The target is coatomer subunit zeta from Basidiomycota.

Target sequence: MNLSLYTVTAFLILDTDGHRVLAKYYHPASHPQGESKKLLALKEQRAFEKGLWQKTKKAGGDIILYDSNLAVYKHSLDLIFYVIGDPSENELMLNSALVAFSDALHLLLRNQVEKRGVLENLDLVLLCLDETIDDGIIIETDSTTIASRIGVFVFMYRDD

Starting minibinder sequence: MPDPDTIETFALFNPDGDVILEVDAEGRPDRVVAQLARAEAFGKRRSADVELVPVDPDEWEIYVDGKLRARIRVLR

This is the structural model for those sequences.
């Protein structure tokens, strides 16, 4: 791809038992040339997630190629975060997005970056994700910037 | 204490019918749906004129400024 856009096929949060907590699959229009495999149906998504989890649950690694997808991943307490891209994508940029999201979320949720904290703050998690990856395009890799943008929302609009 | 078999899959659909987000969560569906609607409404600094309309025991519509922006469905 001659455009200098960094694209994401999916973002996943699984628990350490491999159950989905959150999944966002970006549509093929965001990857017209890089699409070698489509994750369109829920049934196929869950099969992909199960297989991905089986390869990443105890690897201690941070990147694999699985089912024609490049996956960067990070364990955090009882969760595993994944950024999924085309095999031709820049793995350093995928990892930068993952780290930026993780660090921003840690700032926003403080000590509650685990399954309960994510499920109790789904709105913040989703806003944080959208500030990092917009319609499958990585738009921000500075975690402080991401957290700052969401922090204004929390102060102004959240009623807790 | 909720039983693990009370975990539900919530799916968010764009107006074209594509699934854009899925969450497996336990707890009251109305609380989960409210969080999803809040994120959809305030994402990218959108207007606060948001209406969450239940249309089925397992389905909701989210309107922002009078326009349908998303649907939420519990999948089984």
């Amino acid at each position: 791809m001659n455009l200098s856009l960094y694209t994401v096929t999916a973002f996943l949060i699984l628990d350490t038992d491999g159950h989905r907590v959150l999944a966002k699959y970006y549509h093929p229009a965001s990857h017209p040339q890089g699409e070698s495999k489509k994750l369109l149906a829920l049934k196929e998504q869950r099969a992909f997630e199960k297989g991905l989890w089986q390869k990443t649950k105890k690897a201690g690694g941070d990147i694999i190629l699985y089912d024609s997808n490049l996956a960067v991943y990070k364990h955090s307490l009882d969760l595993i975060f994944y950024v999924i891209g085309d095999p031709s994508e820049n793995e350093l940029m995928l990892n930068s997005a993952l780290v930026a999201f993780s660090d921003a979320l840690h700032l926003l949720l403080r000590n509650q970056v685990e399954k309960r904290g994510v499920l109790e703050n789904l709105d913040l998690v989703l806003l944080c994700l959208d500030e990092t990856i917009d319609d499958g395009i990585i738009i921000e890799t500075d975690s402080t910037t991401i957290a700052s943008r969401i922090g204004v929302f929390v102060f102004m609009y959240r009623d807790d | 204490m909720p039983d693990p078999d009370t975990i539900e899959t919530f799916a968010l659909f764009n107006p074209d019918g594509d699934v854009i987000l899925e969450v497996d969560a336990e707890g009251r569906p109305d609380r989960v749906v409210a969080q999803l609607a809040r994120a959809e409404a305030f994402g990218k600094r959108r207007s606060a004129d948001v209406e969450l309309v239940p249309v089925d025991p397992d389905e909701w519509e989210i309107y922002v400024d009078g326009k349908l922006r998303a649907r939420i469905r519990v999948l089984r």

Every structure here is computed, and every statement about binding rests on a prediction for the interface rather than a measurement.

Given V23E, A25K, A39P and F42L, the starting binder is predicted to bind far less readily. The mutant finds no reliable pose, so only the old contacts offer clues. Binder Val23 lies against target Leu22 and Leu122, an awkward place for a charge, and proline may distort the first helix where binder Ala39 meets target Asp123 and Leu126.

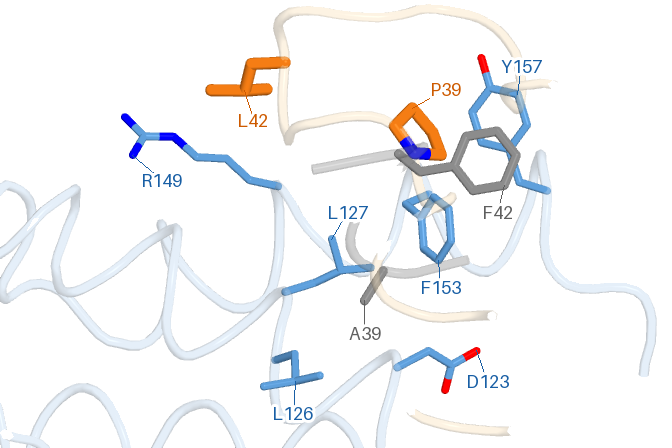
F42L and A39P laid onto the earlier pose near target Asp123, Leu126, Phe153 and Tyr157, with old side chains gray, new ones orange and target residues blue. The close-ups each come from a single predicted structure, whose polar contacts are dashed; some don't hold up in repeat predictions, and the text doesn't count them.

With T9E, E22W and F42V in place, predicted binding falls sharply, and the pose is uncertain. In the starting design, binder Thr9 hydrogen-bonds to target Arg46, Glu22 pairs with target Arg20, and Phe42 rests on target Phe153 and Tyr157. Tryptophan cannot keep that salt bridge, and valine probably reaches too little of the aromatic patch.

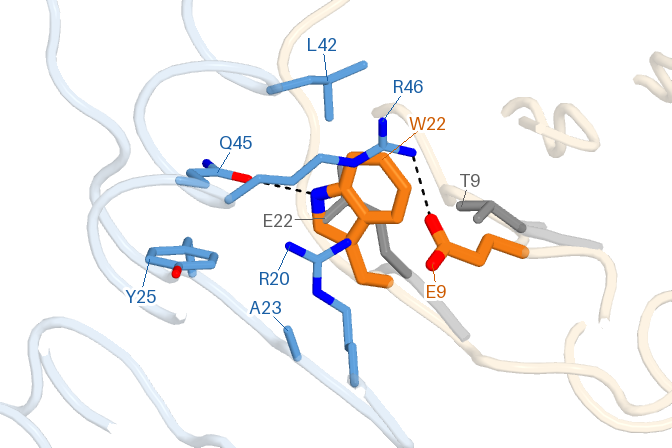
E22W and T9E beside target Arg20, Ala23 and Arg46.

Computed affinity following D24N and L36I turns out much higher. On the binder's second strand, Asn24 keeps the backbone pairing with target Val21 and trades a salt bridge to target Arg46 for a hydrogen bond to the backbone of target Arg20. In the helix, Ile36 settles against target Leu122 and Leu126, where leucine only grazed Leu126. Binder Arg38 and Ala39 gain packing and binder Arg46 pairs with target Glu131, suggesting a better-seated helix. Both substitutions enter the running best.

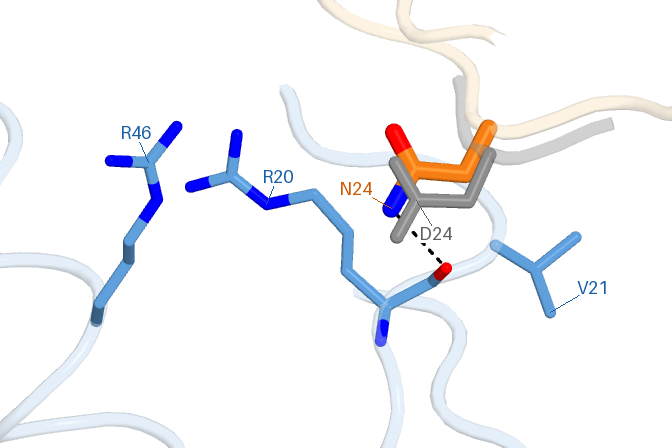
D24N with target Arg20, Val21 and Arg46.

Applied to the running best, D18L, L21K, E22A and G43R strongly disfavor predicted binding. No dependable pose emerges. Lysine may sit poorly where binder Leu21 contacts target Leu22 and Leu126, alanine removes the salt bridge to target Arg20, and arginine could crowd target Leu127 beside binder Gly43.

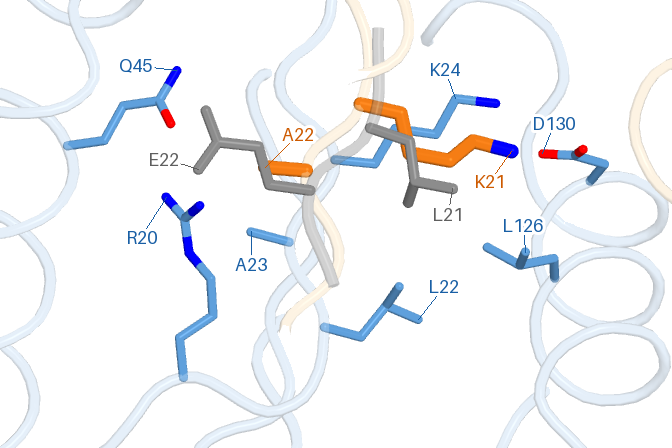
L21K and E22A near target Arg20, Leu22, Lys24 and Leu126.

All told, the Q35R, K44R and A48G mutant binds far more weakly in the model. Its placement is unresolved. Binder Gln35 normally hydrogen-bonds to the target backbone at Leu119, Leu122 and Asp123, a fit that the longer arginine may not reproduce. Glycine also removes the side chain with which binder Ala48 meets target Tyr157.

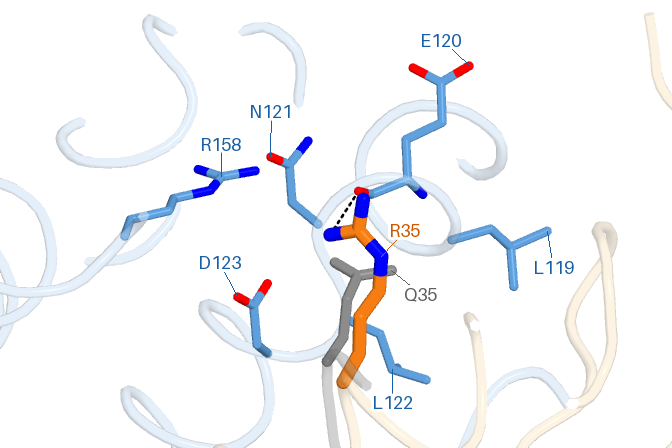
Q35R beside target Leu119, Leu122 and Asp123.

When it comes to G17L, E22D, I36V and F42V, predicted binding gets much worse. The model cannot place this mutant with confidence. Shorter side chains replace binder Glu22, Ile36 and Phe42, so lost reach toward target Arg20 and the hydrophobic surface around target Leu126 and Phe153 is a plausible cause.

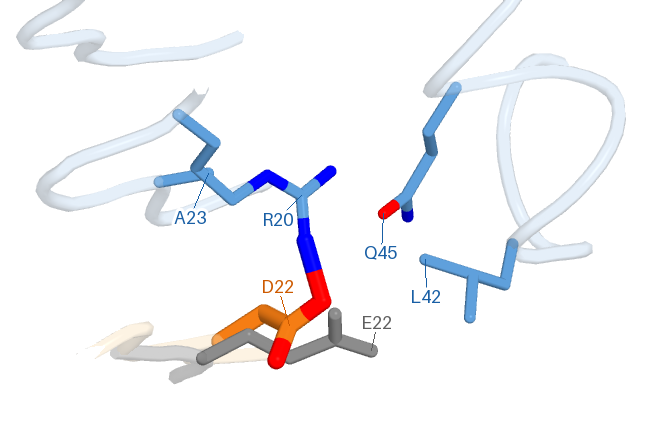
E22D near target Arg20 and Ala23.

Given L21Y, R31E and A48R, the binder is predicted to bind more readily. Its Tyr21 still covers target Leu22 and Leu126, and the ring extends to target Lys24. In the loop after the helix, Arg48 keeps contact with target Tyr157 and adds packing and a hydrogen bond to target Met156 at its backbone. These gains may outweigh looser packing at binder Val23 and Ile36, while Glu31 has no lasting partner. All three substitutions join the running best.

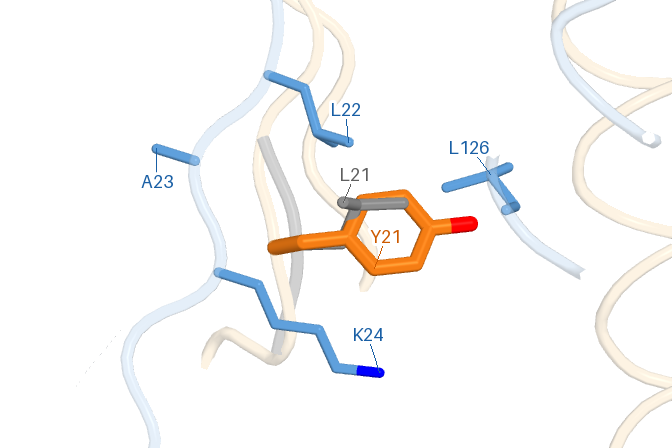
L21Y with target Leu22, Lys24 and Leu126.

With D18Y, E22Y and N24W in place, modelled binding falls steeply. The binder shifts: its Tyr22 meets target Lys38, losing both the salt bridge to target Arg20 and the backbone pairing with target Ala23. Binder Trp24 still leans on Arg20 but no longer pairs with target Val21, and Tyr18 makes no stable contact. The bulky rings seem to pull the paired strands apart.

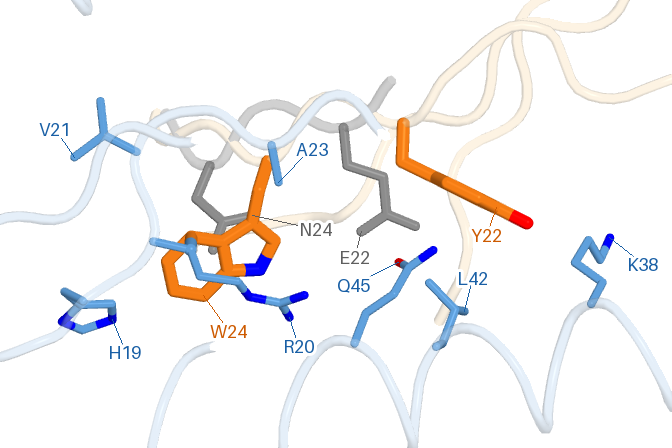
N24W and E22Y near target Arg20, Val21, Ala23 and Lys38.

Predicted affinity following I20Q, E22T, F42L and V74I turns out essentially unchanged. Binder Thr22 replaces the salt bridge to target Arg20 with a hydrogen bond and preserves the strand pairing. Binder Leu42 keeps target Tyr157 but loses Leu127, Val152 and Phe153, a loss tolerated in this combination. Positions 20 and 74 have little or no contact, and the running best stays.

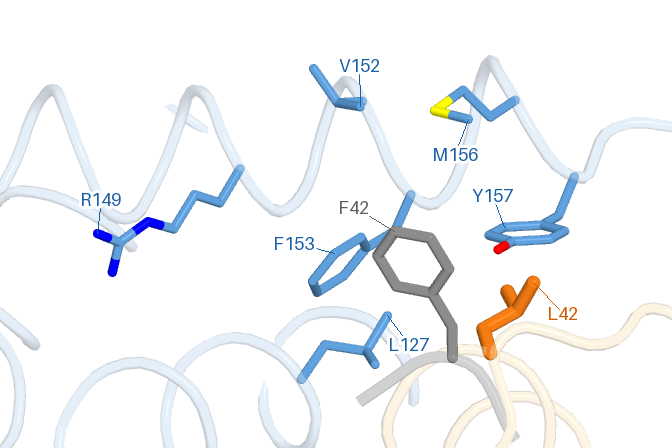
F42L beside target Leu127, Val152, Phe153 and Tyr157.

Applied to the running best, Y21I, Q35S and K44L heavily disfavor computed binding. Binder Ile21 reaches the same target residues as tyrosine, and Leu44 gives up only a faint contact with target Asp134. The clearest loss is at binder Ser35, which appears too short for glutamine's packing and hydrogen bonds at target Leu122 and Asp123.

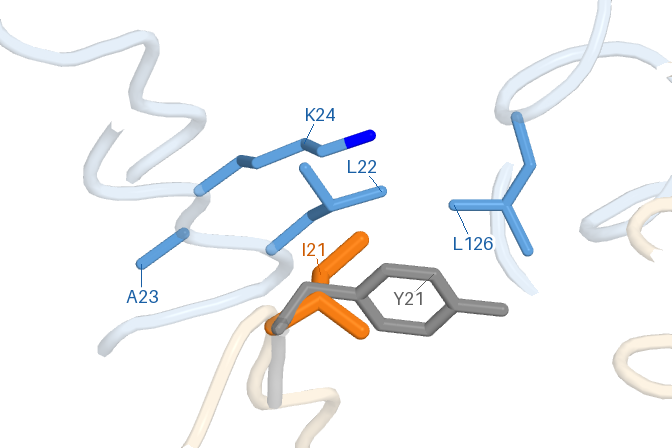
Y21I with target Leu22, Lys24 and Leu126.

All told, the I20Q, N24D, F42L and R48P mutant is predicted to bind about as well as the running best. Binder Asp24 regains its salt bridge to target Arg46, and Leu42 holds most of phenylalanine's partners, losing target Val152. Binder Pro48 lets go of target Met156 and Tyr157, while Gln20 stays peripheral. Gains and losses may cancel, and nothing is carried forward.

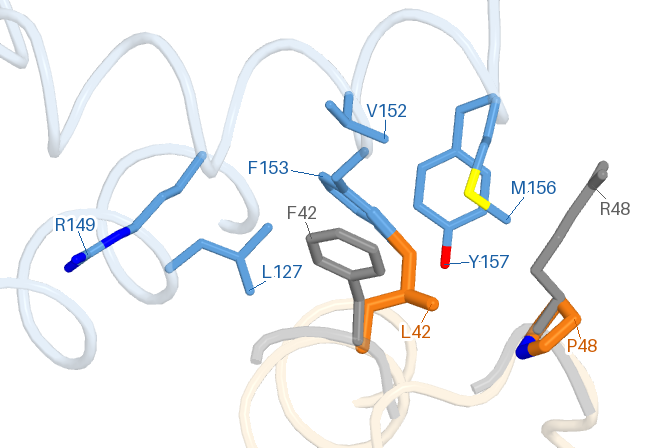
F42L and R48P near target Phe153, Met156 and Tyr157.

When it comes to E22K, I36L, A39S and S47P, modelled binding gets far worse. Binder Lys22 puts a positive charge beside target Arg20, which probably outweighs its new hydrogen bond to target Gln45. Binder Pro47 loses a backbone hydrogen bond to target Tyr157, Ser39 keeps alanine's neighbors, and Leu36 remains marginal. The pose moves, and binder Phe42 also slips off Tyr157.

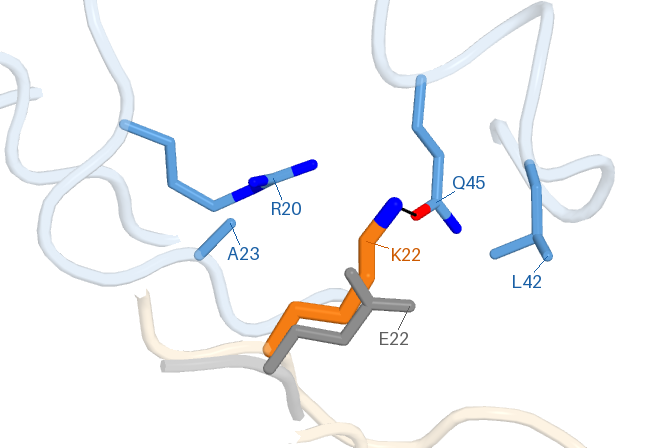
E22K beside target Arg20 and Gln45.

Given N24D, V33A, F42L and R48P, the binder is expected to bind far less readily. Its Asp24 again pairs with target Arg46, Leu42 loses target Leu127 and Val152, and Pro48 retains only packing on target Tyr157. These three substitutions were tolerated alongside I20Q, and binder residue 33 has no stable target contact, so the contacts do not explain so large a drop. Alanine there might weaken the binder's own fold.

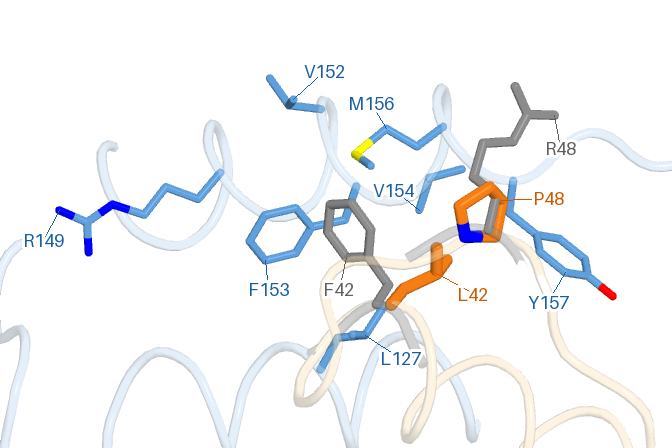
F42L and R48P near target Leu127, Val152, Phe153 and Tyr157.

With E8R, D18R, E22T and N24D in place, predicted binding rises. Binder Thr22 hydrogen-bonds to target Arg20 in place of the salt bridge, Asp24 pairs with target Arg46, and both keep their backbone bonds to the target strand. Binder Lys44 gains a salt bridge to target Asp134. Arg8 has no lasting contact and Arg18 only brushes target His27, so credit is hard to assign. The running best takes all four, and the return to Asp24 shows that asparagine is not required.

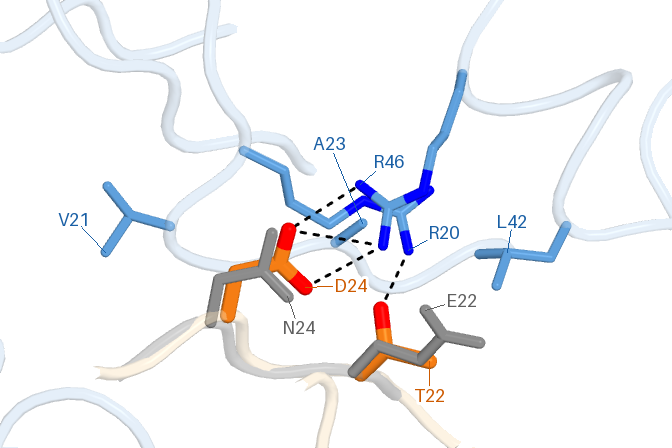
E22T and N24D with target Arg20, Val21, Ala23 and Arg46.

Computed affinity following I36L and R38L turns out much lower. Binder Leu38 still touches target Asp123 but cannot form arginine's salt bridge, and it loses target Phe153. Binder Leu36 only skims target Leu126, and the pairing of binder Arg46 with target Glu131 disappears. Any relief of repulsion from target Arg158 seems too small to compensate.

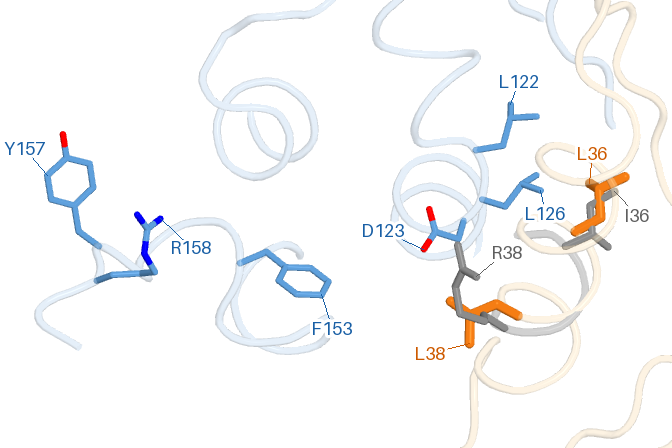
R38L and I36L near target Asp123, Leu126, Phe153 and Arg158.

Applied to the running best, V23P and D24T sharply disfavor predicted binding. Binder Pro23 still meets target Leu122, but proline lacks an amide hydrogen and suits a strand poorly. Binder Thr24 keeps its backbone pairing with target Val21 while leaving target Arg20 and Arg46 for Leu119. Binder Thr9 also loses target Arg46, and Glu26 comes near the like-charged target Glu120.

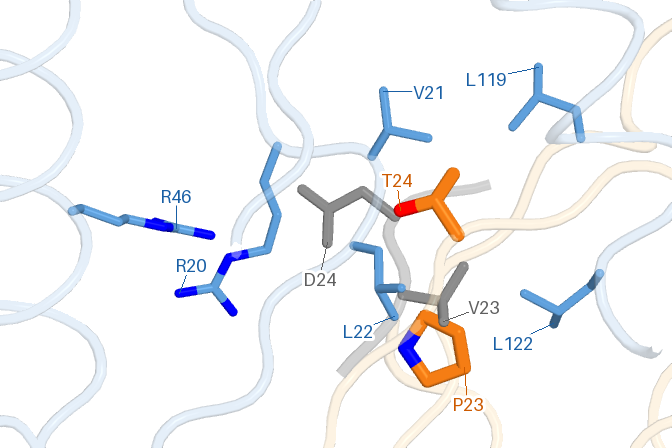
D24T and V23P near target Arg20, Val21, Arg46 and Leu122.

The best design overall carries E8R, D18R, L21Y, E22T, R31E, L36I and A48R. It has a confidently modelled interface and is predicted to bind far better than the start.

Final sequence: MPDPDTIRTFALFNPDGRVIYTVDAEGRPDEVVAQIARAEAFGKRRSRDVELVPVDPDEWEIYVDGKLRARIRVLR

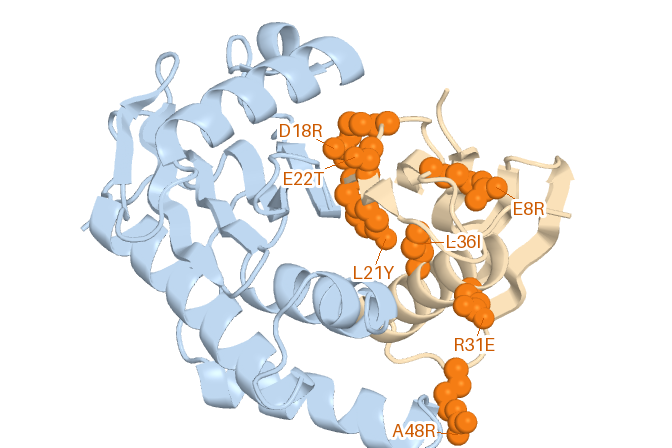
The final complex, with the target pale blue, the binder pale orange and side chains that differ from the start as orange spheres.

The predictions favor a binder that pairs a strand with target Val21 and Ala23 and lays a helix across target Leu122, Leu126, Leu127 and Phe153. On the strand, they favor tyrosine at binder position 21 and valine at 23 against the target's leucines. Facing target Arg20 and Arg46, they favor hydrogen-bond acceptors: threonine at 9, threonine or glutamate at 22, and aspartate or asparagine at 24.

Along the helix, the favored binder residues are Gln35 for the target backbone, Ile36 beside the leucines, Arg38 for target Asp123 and a small Ala39. Position 42 suits a large hydrophobic side chain, with phenylalanine covering the most and leucine sometimes tolerated. Binder Lys44 and Arg46 meet target Asp134 and Glu131, and Arg48 reaches target Met156 and Tyr157.

The poorly scoring mutants suggest avoiding proline in the paired strand or mid-helix, charges at binder positions 21 and 23, bulky rings at 22 and 24, lysine at 22, valine at 42, and replacement of Gln35 or Arg38. Because every mutant combines substitutions, these preferences remain inferences.